Researcher: The target is a KARI N-terminal Rossmann domain-containing protein from Bacillales.

Target sequence: MYQAEQLHIPDYLHGKTIAILGYSDEGKEYAQLLREHQISVVIGLRPVDDVWAEAEGDGFDVRTLWEAVESASIIQVW

Starting nanobody, numbered sequentially along the chain: QVQLQESGGGLVQPGGSLRLSCAASGLTTSNYVNGWFRQAPGKEREFVAMILPIGGITDYADSVKGRFTISRDNGKNTVYLQMDSLKPEDTAVYYCAAIPLTERGGLYIIEELSWGQGTQVTVSS

Computed backbone of the complex, before any changes:
């Protein structure tokens, strides 16, 4: 859930790879925010998820759920 | 430290079924990602199935979709792999995997991946 009041990225995210699992409206917004702040992001999806092509079209590195988790230090599920 | 113990492997005829179990101990939380992998002789370990601790979300390798089902009994810290319609191609050592997660501010910190010792599944006439 995105909170409009909270535009803060915690300091401990810098230098890390964050896996966003899912590509809901909230997941999209957070992924874009992280990328804008030069934080490495991967999107984790099931291959059958309709939004796979959309996430790739938005310029994100999209992987399967396990691959995303394995490649990251932190995950967030949307 | 997380310890994983697989069981349920064996010899089965094509078309048969087996149910693998993976009992976890040493977990400090119920939030962990579980996976099943397999390795046939001369091949690299390959992904079979996974289940997230949140939402019950699962994923499967294409080669096993519709035949294998991963599930989890949170009360026993045990993960299962139900394998139906088994084929000779499914012959491999099957490994359970677990990645514990520590919650911090709505995010999950990925902890060290742990592997079980493996259990042999052989599908042969």
């Amino acid at each position: 859930m995105y909170q409009a009041e909270q535009l803060h990225i915690p300091d401990y995210l810098h230098g890390k790879t964050i896996a966003i699992l899912g590509y809901s409206d909230e997941g999209k917004e957070y992924a874009q925010l992280l990328r804008e702040h030069q934080i490495s992001v991967v999107i984790g999806l099931r291959p059958v998820d309709d939004v796979w092509a959309e996430a790739e079209g938005d310029g994100f590195d999209v992987r399967t759920l396990w691959e995303a988790v394995e490649s990251a230090s932190i995950i967030q599920v949307w | 430290q997380v310890q994983l113990q697989e069981s349920g492997g064996g010899l089965v005829q094509p078309g048969g079924s087996l149910r693998l179990s993976c009992a976890a101990s040493g977990l400090t939380t119920s939030n962990y990602v579980n996976g099943w992998f397999r390795q046939a002789p001369g091949k690299e370990r390959e992904f079979v199935a996974m289940i997230l601790p949140i939402g019950g979300i699962t994923d499967y390798a294409d080669s096993v979709k519709g035949r294998f089902t991963i599930s989890r009994d949170n009360g026993k810290n045990t993960v299962y792999l139900q394998m139906d319609s088994l084929k000779p191609e499914d012959t491999a050592v099957y490994y359970c995997a677990a990645i514990p997660l520590t919650e911090r501010g709505g995010l999950y910190i990925i902890e060290e991946l742990s592997w079980g010792q493996g259990t042999q599944v052989t599908v042969s006439s």

All structures and binding outcomes here are computed predictions, not measurements.

What does the substitution I110V do in the binder's CDR3?

Modeller: Predicted affinity is higher, so it enters the working design. Valine keeps the backbone hydrogen bond to target S73 and the contacts with A72 and I74, but gives up V69 and I75. Meanwhile binder I99 reaches target V69, and binder I109 leaves target I74. The smaller side chain may let the loop settle more comfortably.

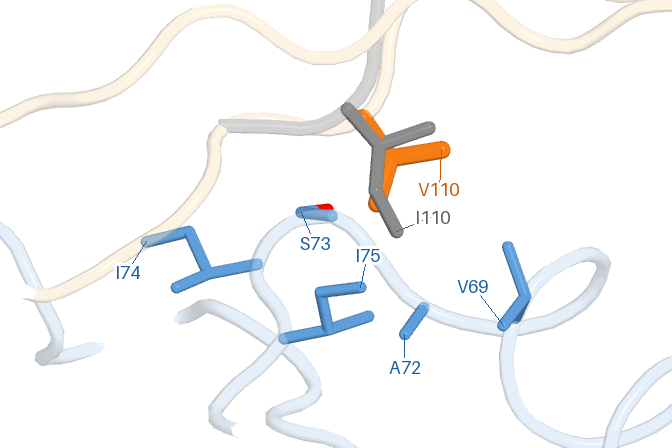
Binder I110V beside target V69, A72, S73, I74 and I75, with the old side chain gray, the new one orange and target residues blue. The close-ups each come from a single predicted structure, whose polar contacts are dashed; the discussion ignores those that don't recur across predictions.

Researcher: What about A97V/L113I, at either end of CDR3?

Modeller: The pair scores level with the working design and is not kept. Both positions touch target W66 before and after, so these small hydrophobic changes seem to cover the tryptophan equally well.

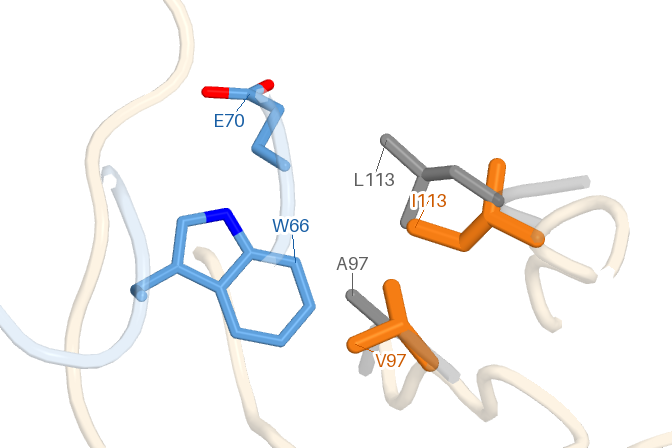
Binder A97V and L113I with target W66 and E70.

Researcher: The next step is N34D in CDR1 with L107F in CDR3.

Modeller: This design is predicted to bind better, and both substitutions carry forward. F107 retains the leucine's contacts with target Y12, L13, I74 and Q76 and extends to P10 and Y30. The backbone of binder G106 also gains a hydrogen bond to target Q76. Position 34 only grazes target W66 either way. An aromatic ring filling a largely hydrophobic pocket is the likelier explanation, though neither change is tested alone.

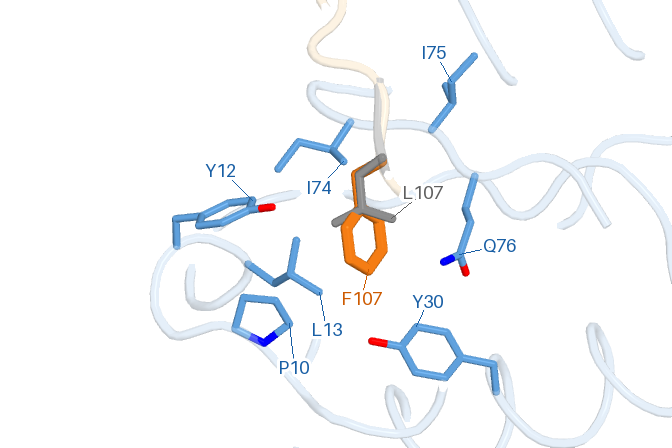
Binder L107F among target P10, Y12, L13, Y30, I74 and Q76.

Researcher: How does A97I/I99M/I109H, all in CDR3, fare?

Modeller: It scores far below the working design and is dropped. I97 still meets target W66, M99 still meets W66 and V69, and H109 adds Y12 to its I74 contact. The losses lie elsewhere: binder V33, L101 and V110 part from target W66, I75 and A72, respectively. Reshaping the side chains around W66 may displace their neighbours, but no single substitution can be blamed.

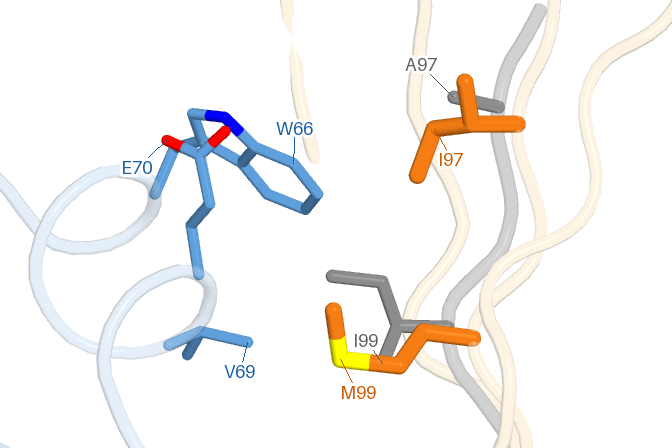
Binder A97I and I99M near target W66, V69 and E70.

Researcher: And D59Q in CDR2, with I99V/F107H in CDR3?

Modeller: Predicted affinity is lower, so none is kept. Q59 leaves target R46 and hydrogen-bonds to the backbone of L65, while the shorter V99 loses target V69. H107 stays in the pocket and forms hydrogen bonds to target Y12 and Y30. The new polar bonds apparently fail to repay the weaker hydrophobic cover or the loss of an acid beside the arginine.

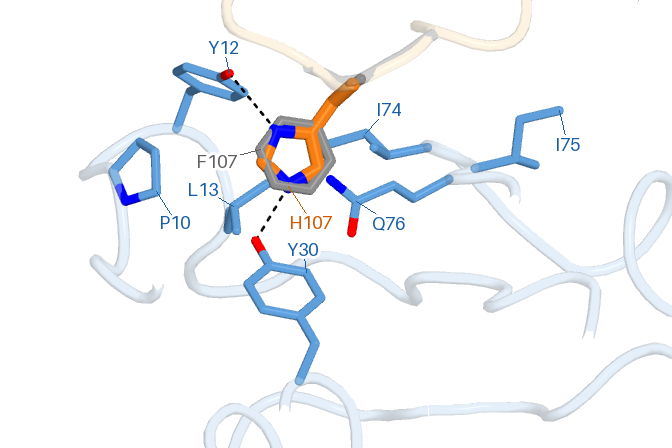
Binder F107H with target P10, Y12, L13, Y30, I74 and Q76.

Researcher: What happens with I99Q/V110H in CDR3?

Modeller: The pair is predicted to be severely damaging and is discarded. Q99 loses target W66 and only skims V69. H110 keeps the backbone bond to target S73 and adds a hydrogen bond to the backbone of A72, but trades I74 for I75. Both put polar groups against a greasy surface, where shedding water is probably costly.

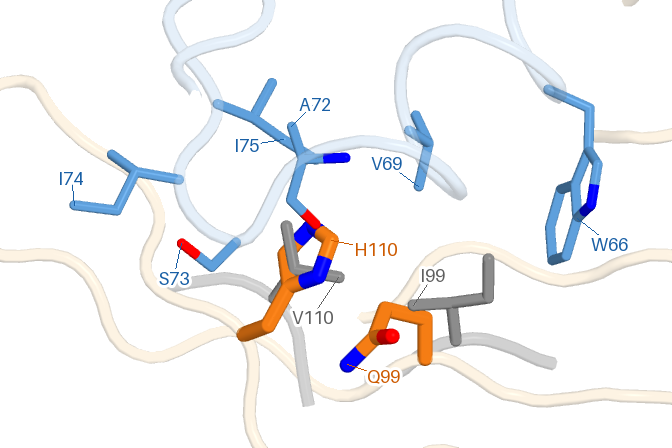
Binder I99Q and V110H with target W66, V69, A72, S73, I74 and I75.

Researcher: What of I57V alone, in CDR2?

Modeller: It is predicted to be tolerated, without a gain, so I57 stays. Either residue makes only glancing contact with target L65, so removing a methyl group presumably costs little.

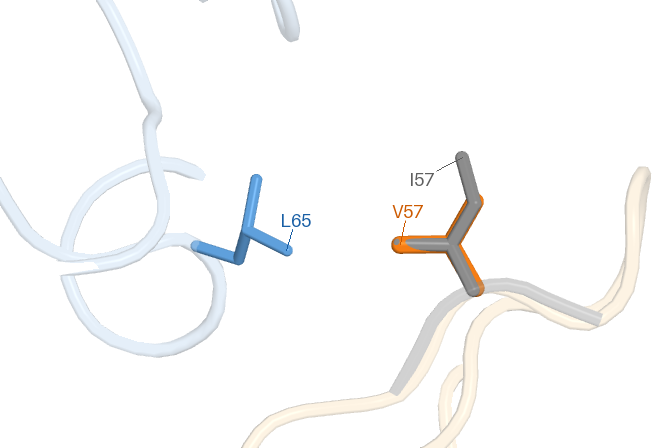
Binder I57V next to target L65.

Researcher: This step combines D59V in CDR2 with F107V/Y108H in CDR3.

Modeller: It is predicted to bind much worse and goes no further. V107 no longer reaches target P10, L13 or Y30. Nearby, binder R104 loses its hold on target Y12, and binder G106 loses its bond to Q76. H108 preserves the backbone pairing with target I75, while V59 stays by target R46 and adds L65. An underfilled pocket at 107, loosening the adjacent loop, is a plausible cause.

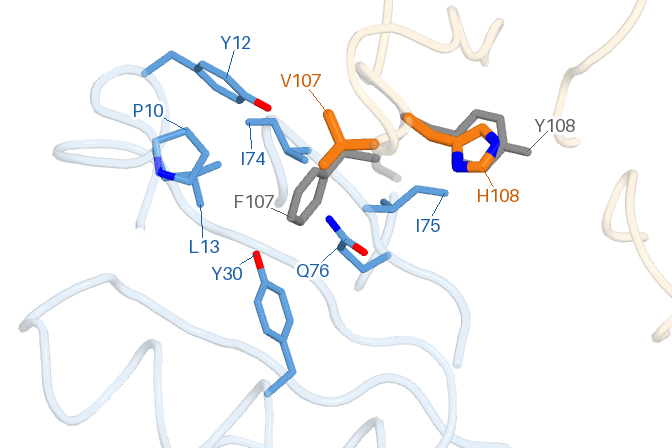
Binder F107V and Y108H with target P10, Y12, L13, Y30, I74, I75 and Q76.

Researcher: How about I57T in CDR2 with I99D/F107I in CDR3?

Modeller: The combination scores far below the working design, which stays unchanged. D99 gives up target W66 and V69 and brings a negative charge close to target E70, inviting repulsion. I107 loses the same pocket contacts as valine did, and binder R104 and G106 again lose their bonds. T57 remains peripheral, near target R46 and L65. Either CDR3 change could account for the drop.

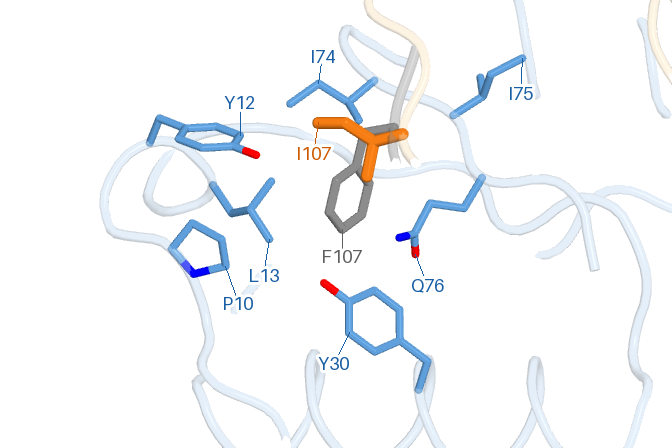
Binder F107I with target P10, Y12, L13, Y30, I74 and Q76.

Researcher: What do P53S/G55N in CDR2 and G106P in CDR3 do?

Modeller: Together they are predicted to be advantageous, and all three join the working design. S53, like the proline before it, has no consistent target contact, and N55 just brushes target V77. P106 loses the glycine's backbone bond to target Q76. Around them, binder L52 moves from target L21 to V77, binder I54 also reaches V77, and binder V33 gains target V69. CDR2 may be reseating while proline stiffens CDR3, but their shares cannot be separated.

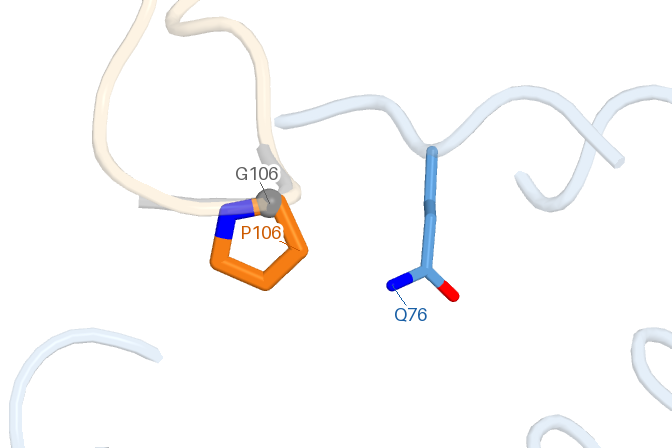
Binder G106P beside target Q76.

Researcher: What about V33T in CDR1?

Modeller: Predicted affinity is essentially unchanged, and valine stays. Threonine keeps target W66 but loses V69. Its similar size and branching seem enough to preserve the fit despite the hydroxyl.

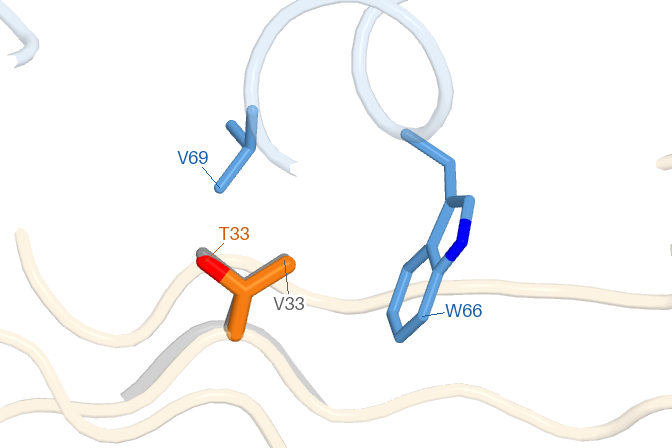
Binder V33T with target W66 and V69.

Researcher: And D34E in CDR1 with R104I in CDR3?

Modeller: The pair is predicted to be neutral and is not adopted. Position 34 remains at the fringe of target W66. I104 lies against target Y12 and keeps the hydrogen bond to it, because that bond uses the binder's backbone. The arginine's charge therefore looks dispensable.

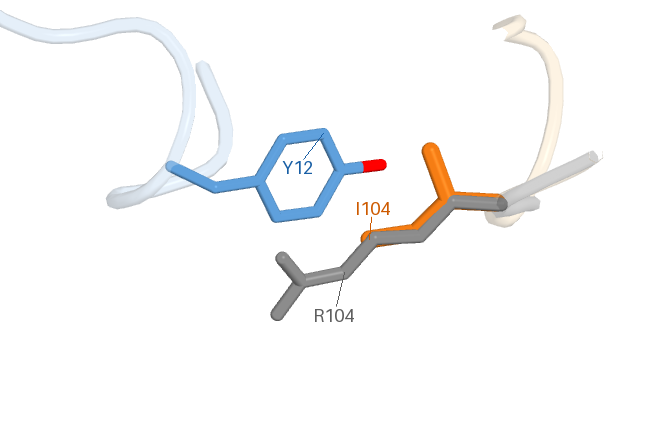
Binder R104I against target Y12.

Researcher: How does I99Y fare in CDR3?

Modeller: It scores about the same as the working design, so I99 remains. Tyrosine covers target W66 and V69 as isoleucine does. The position evidently has room for a ring, so bulk here is unlikely to explain by itself the drop in the design containing M99.

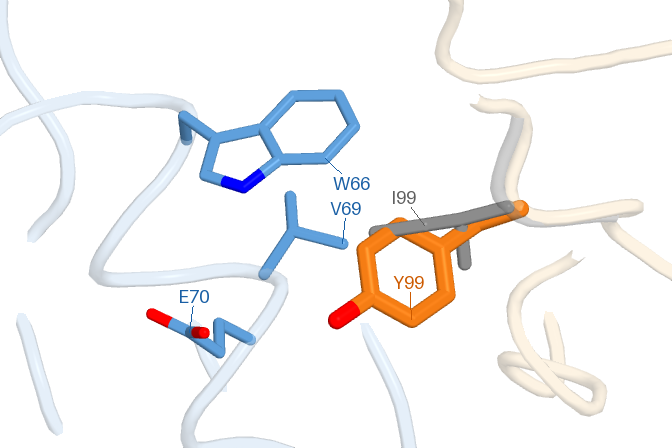
Binder I99Y near target W66, V69 and E70.

Researcher: What does tyrosine do in CDR1, as V33Y?

Modeller: This design is predicted to bind worse and is set aside. Y33 keeps target W66 and V69, adds L65, and hydrogen-bonds to the backbone of L65 and W66. However, binder I99 loses target V69. Since threonine is tolerated, size seems the issue: the ring may crowd its neighbours despite making more contacts.

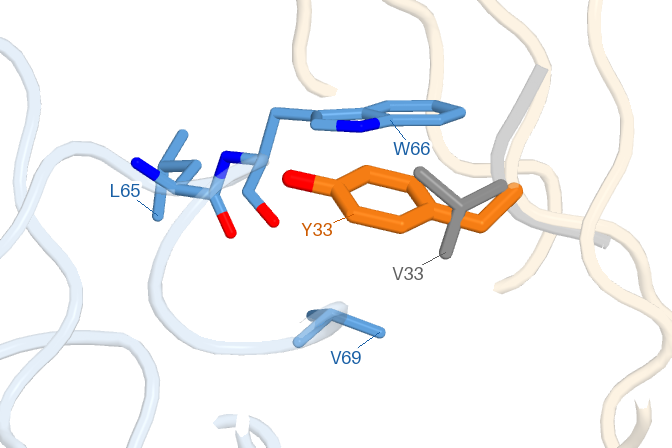
Binder V33Y with target L65, W66 and V69.

Researcher: The next step has I54L in CDR2 and A97V/L101F in CDR3.

Modeller: Predicted affinity falls, and the working design stands. L54 keeps target V77 and V97 keeps W66. F101 adds target V69 to its I75 contact, but binder V33 and V110 both lose V69, and V110 loses A72 too. The ring may be intruding on their space. A97V was tolerated in another combination, which points tentatively to the other substitutions.

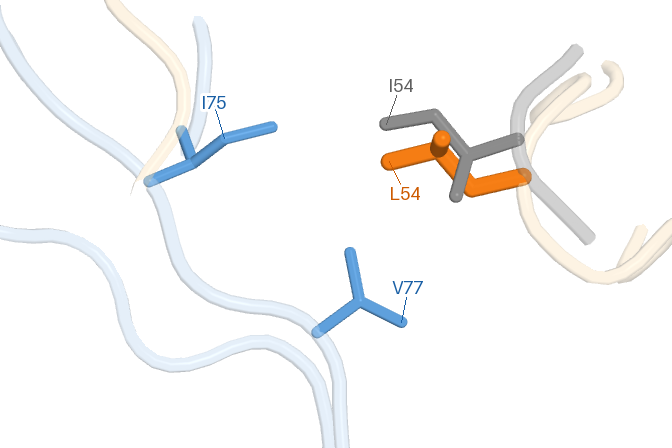
Binder I54L near target I75 and V77.

Researcher: What about L52I in CDR2 with E103R/E111Q in CDR3?

Modeller: The set makes no appreciable difference to predicted affinity and is not kept. I52 leaves target V77 and only grazes L21 and L65. Binder N55 picks up V77, while binder I57 loses target R46 and L65. Positions 103 and 111 have no lasting target contact before or after, which may be why changing their charge matters little.

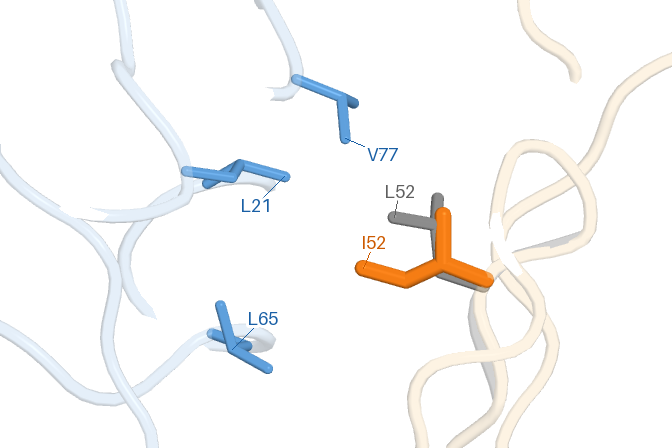
Binder L52I with target L21, L65 and V77.

Researcher: Which design comes out best overall?

Modeller: The one carrying N34D/P53S/G55N/G106P/L107F/I110V. It is predicted to bind far better than the starting nanobody, and its modelled interface is confident.

Its sequence is: QVQLQESGGGLVQPGGSLRLSCAASGLTTSNYVDGWFRQAPGKEREFVAMILSINGITDYADSVKGRFTISRDNGKNTVYLQMDSLKPEDTAVYYCAAIPLTERGPFYIVEELSWGQGTQVTVSS

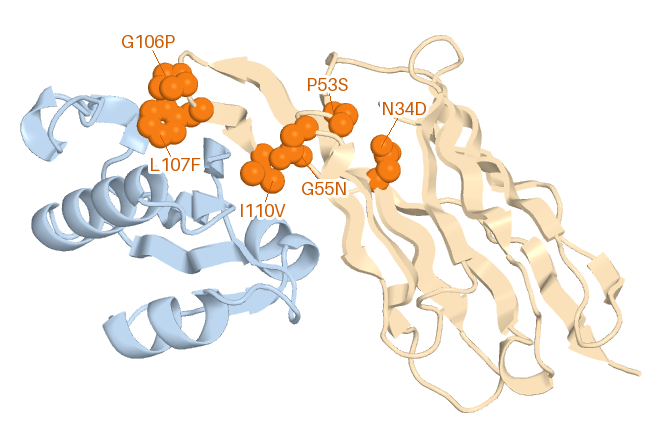
The final complex, with the target pale blue, the binder pale orange and side chains that differ from the start as orange spheres.

Researcher: So what does this target want from a binder?

Modeller: The predictions favor well-fitted hydrophobic cover anchored by backbone hydrogen bonds. Target W66 is surrounded by binder V33, M50, A97, I99 and L113, along with framework F37 and F47. There, position 33 does best small, as valine or threonine, and 99 suits isoleucine or tyrosine, which span target W66 and V69.

Binder Y108 and V110 pair through their backbones with target I75 and S73, and compact valine is favored over isoleucine at 110. At 107, the best designs have phenylalanine filling the pocket lined by target P10, Y12, L13, Y30, I74 and Q76. Binder L52 and I54 add hydrophobic contact with target V77, while 103, 104 and 111 appear permissive.

Avoid a bulky ring at 33. On the less direct evidence of combined substitutions, also avoid small branched residues or histidine at 107, histidine at 110, and glutamine or aspartate at 99, where an acid faces target E70. Extra hydrogen bonds do not raise predicted affinity in these designs when the hydrophobic fit suffers.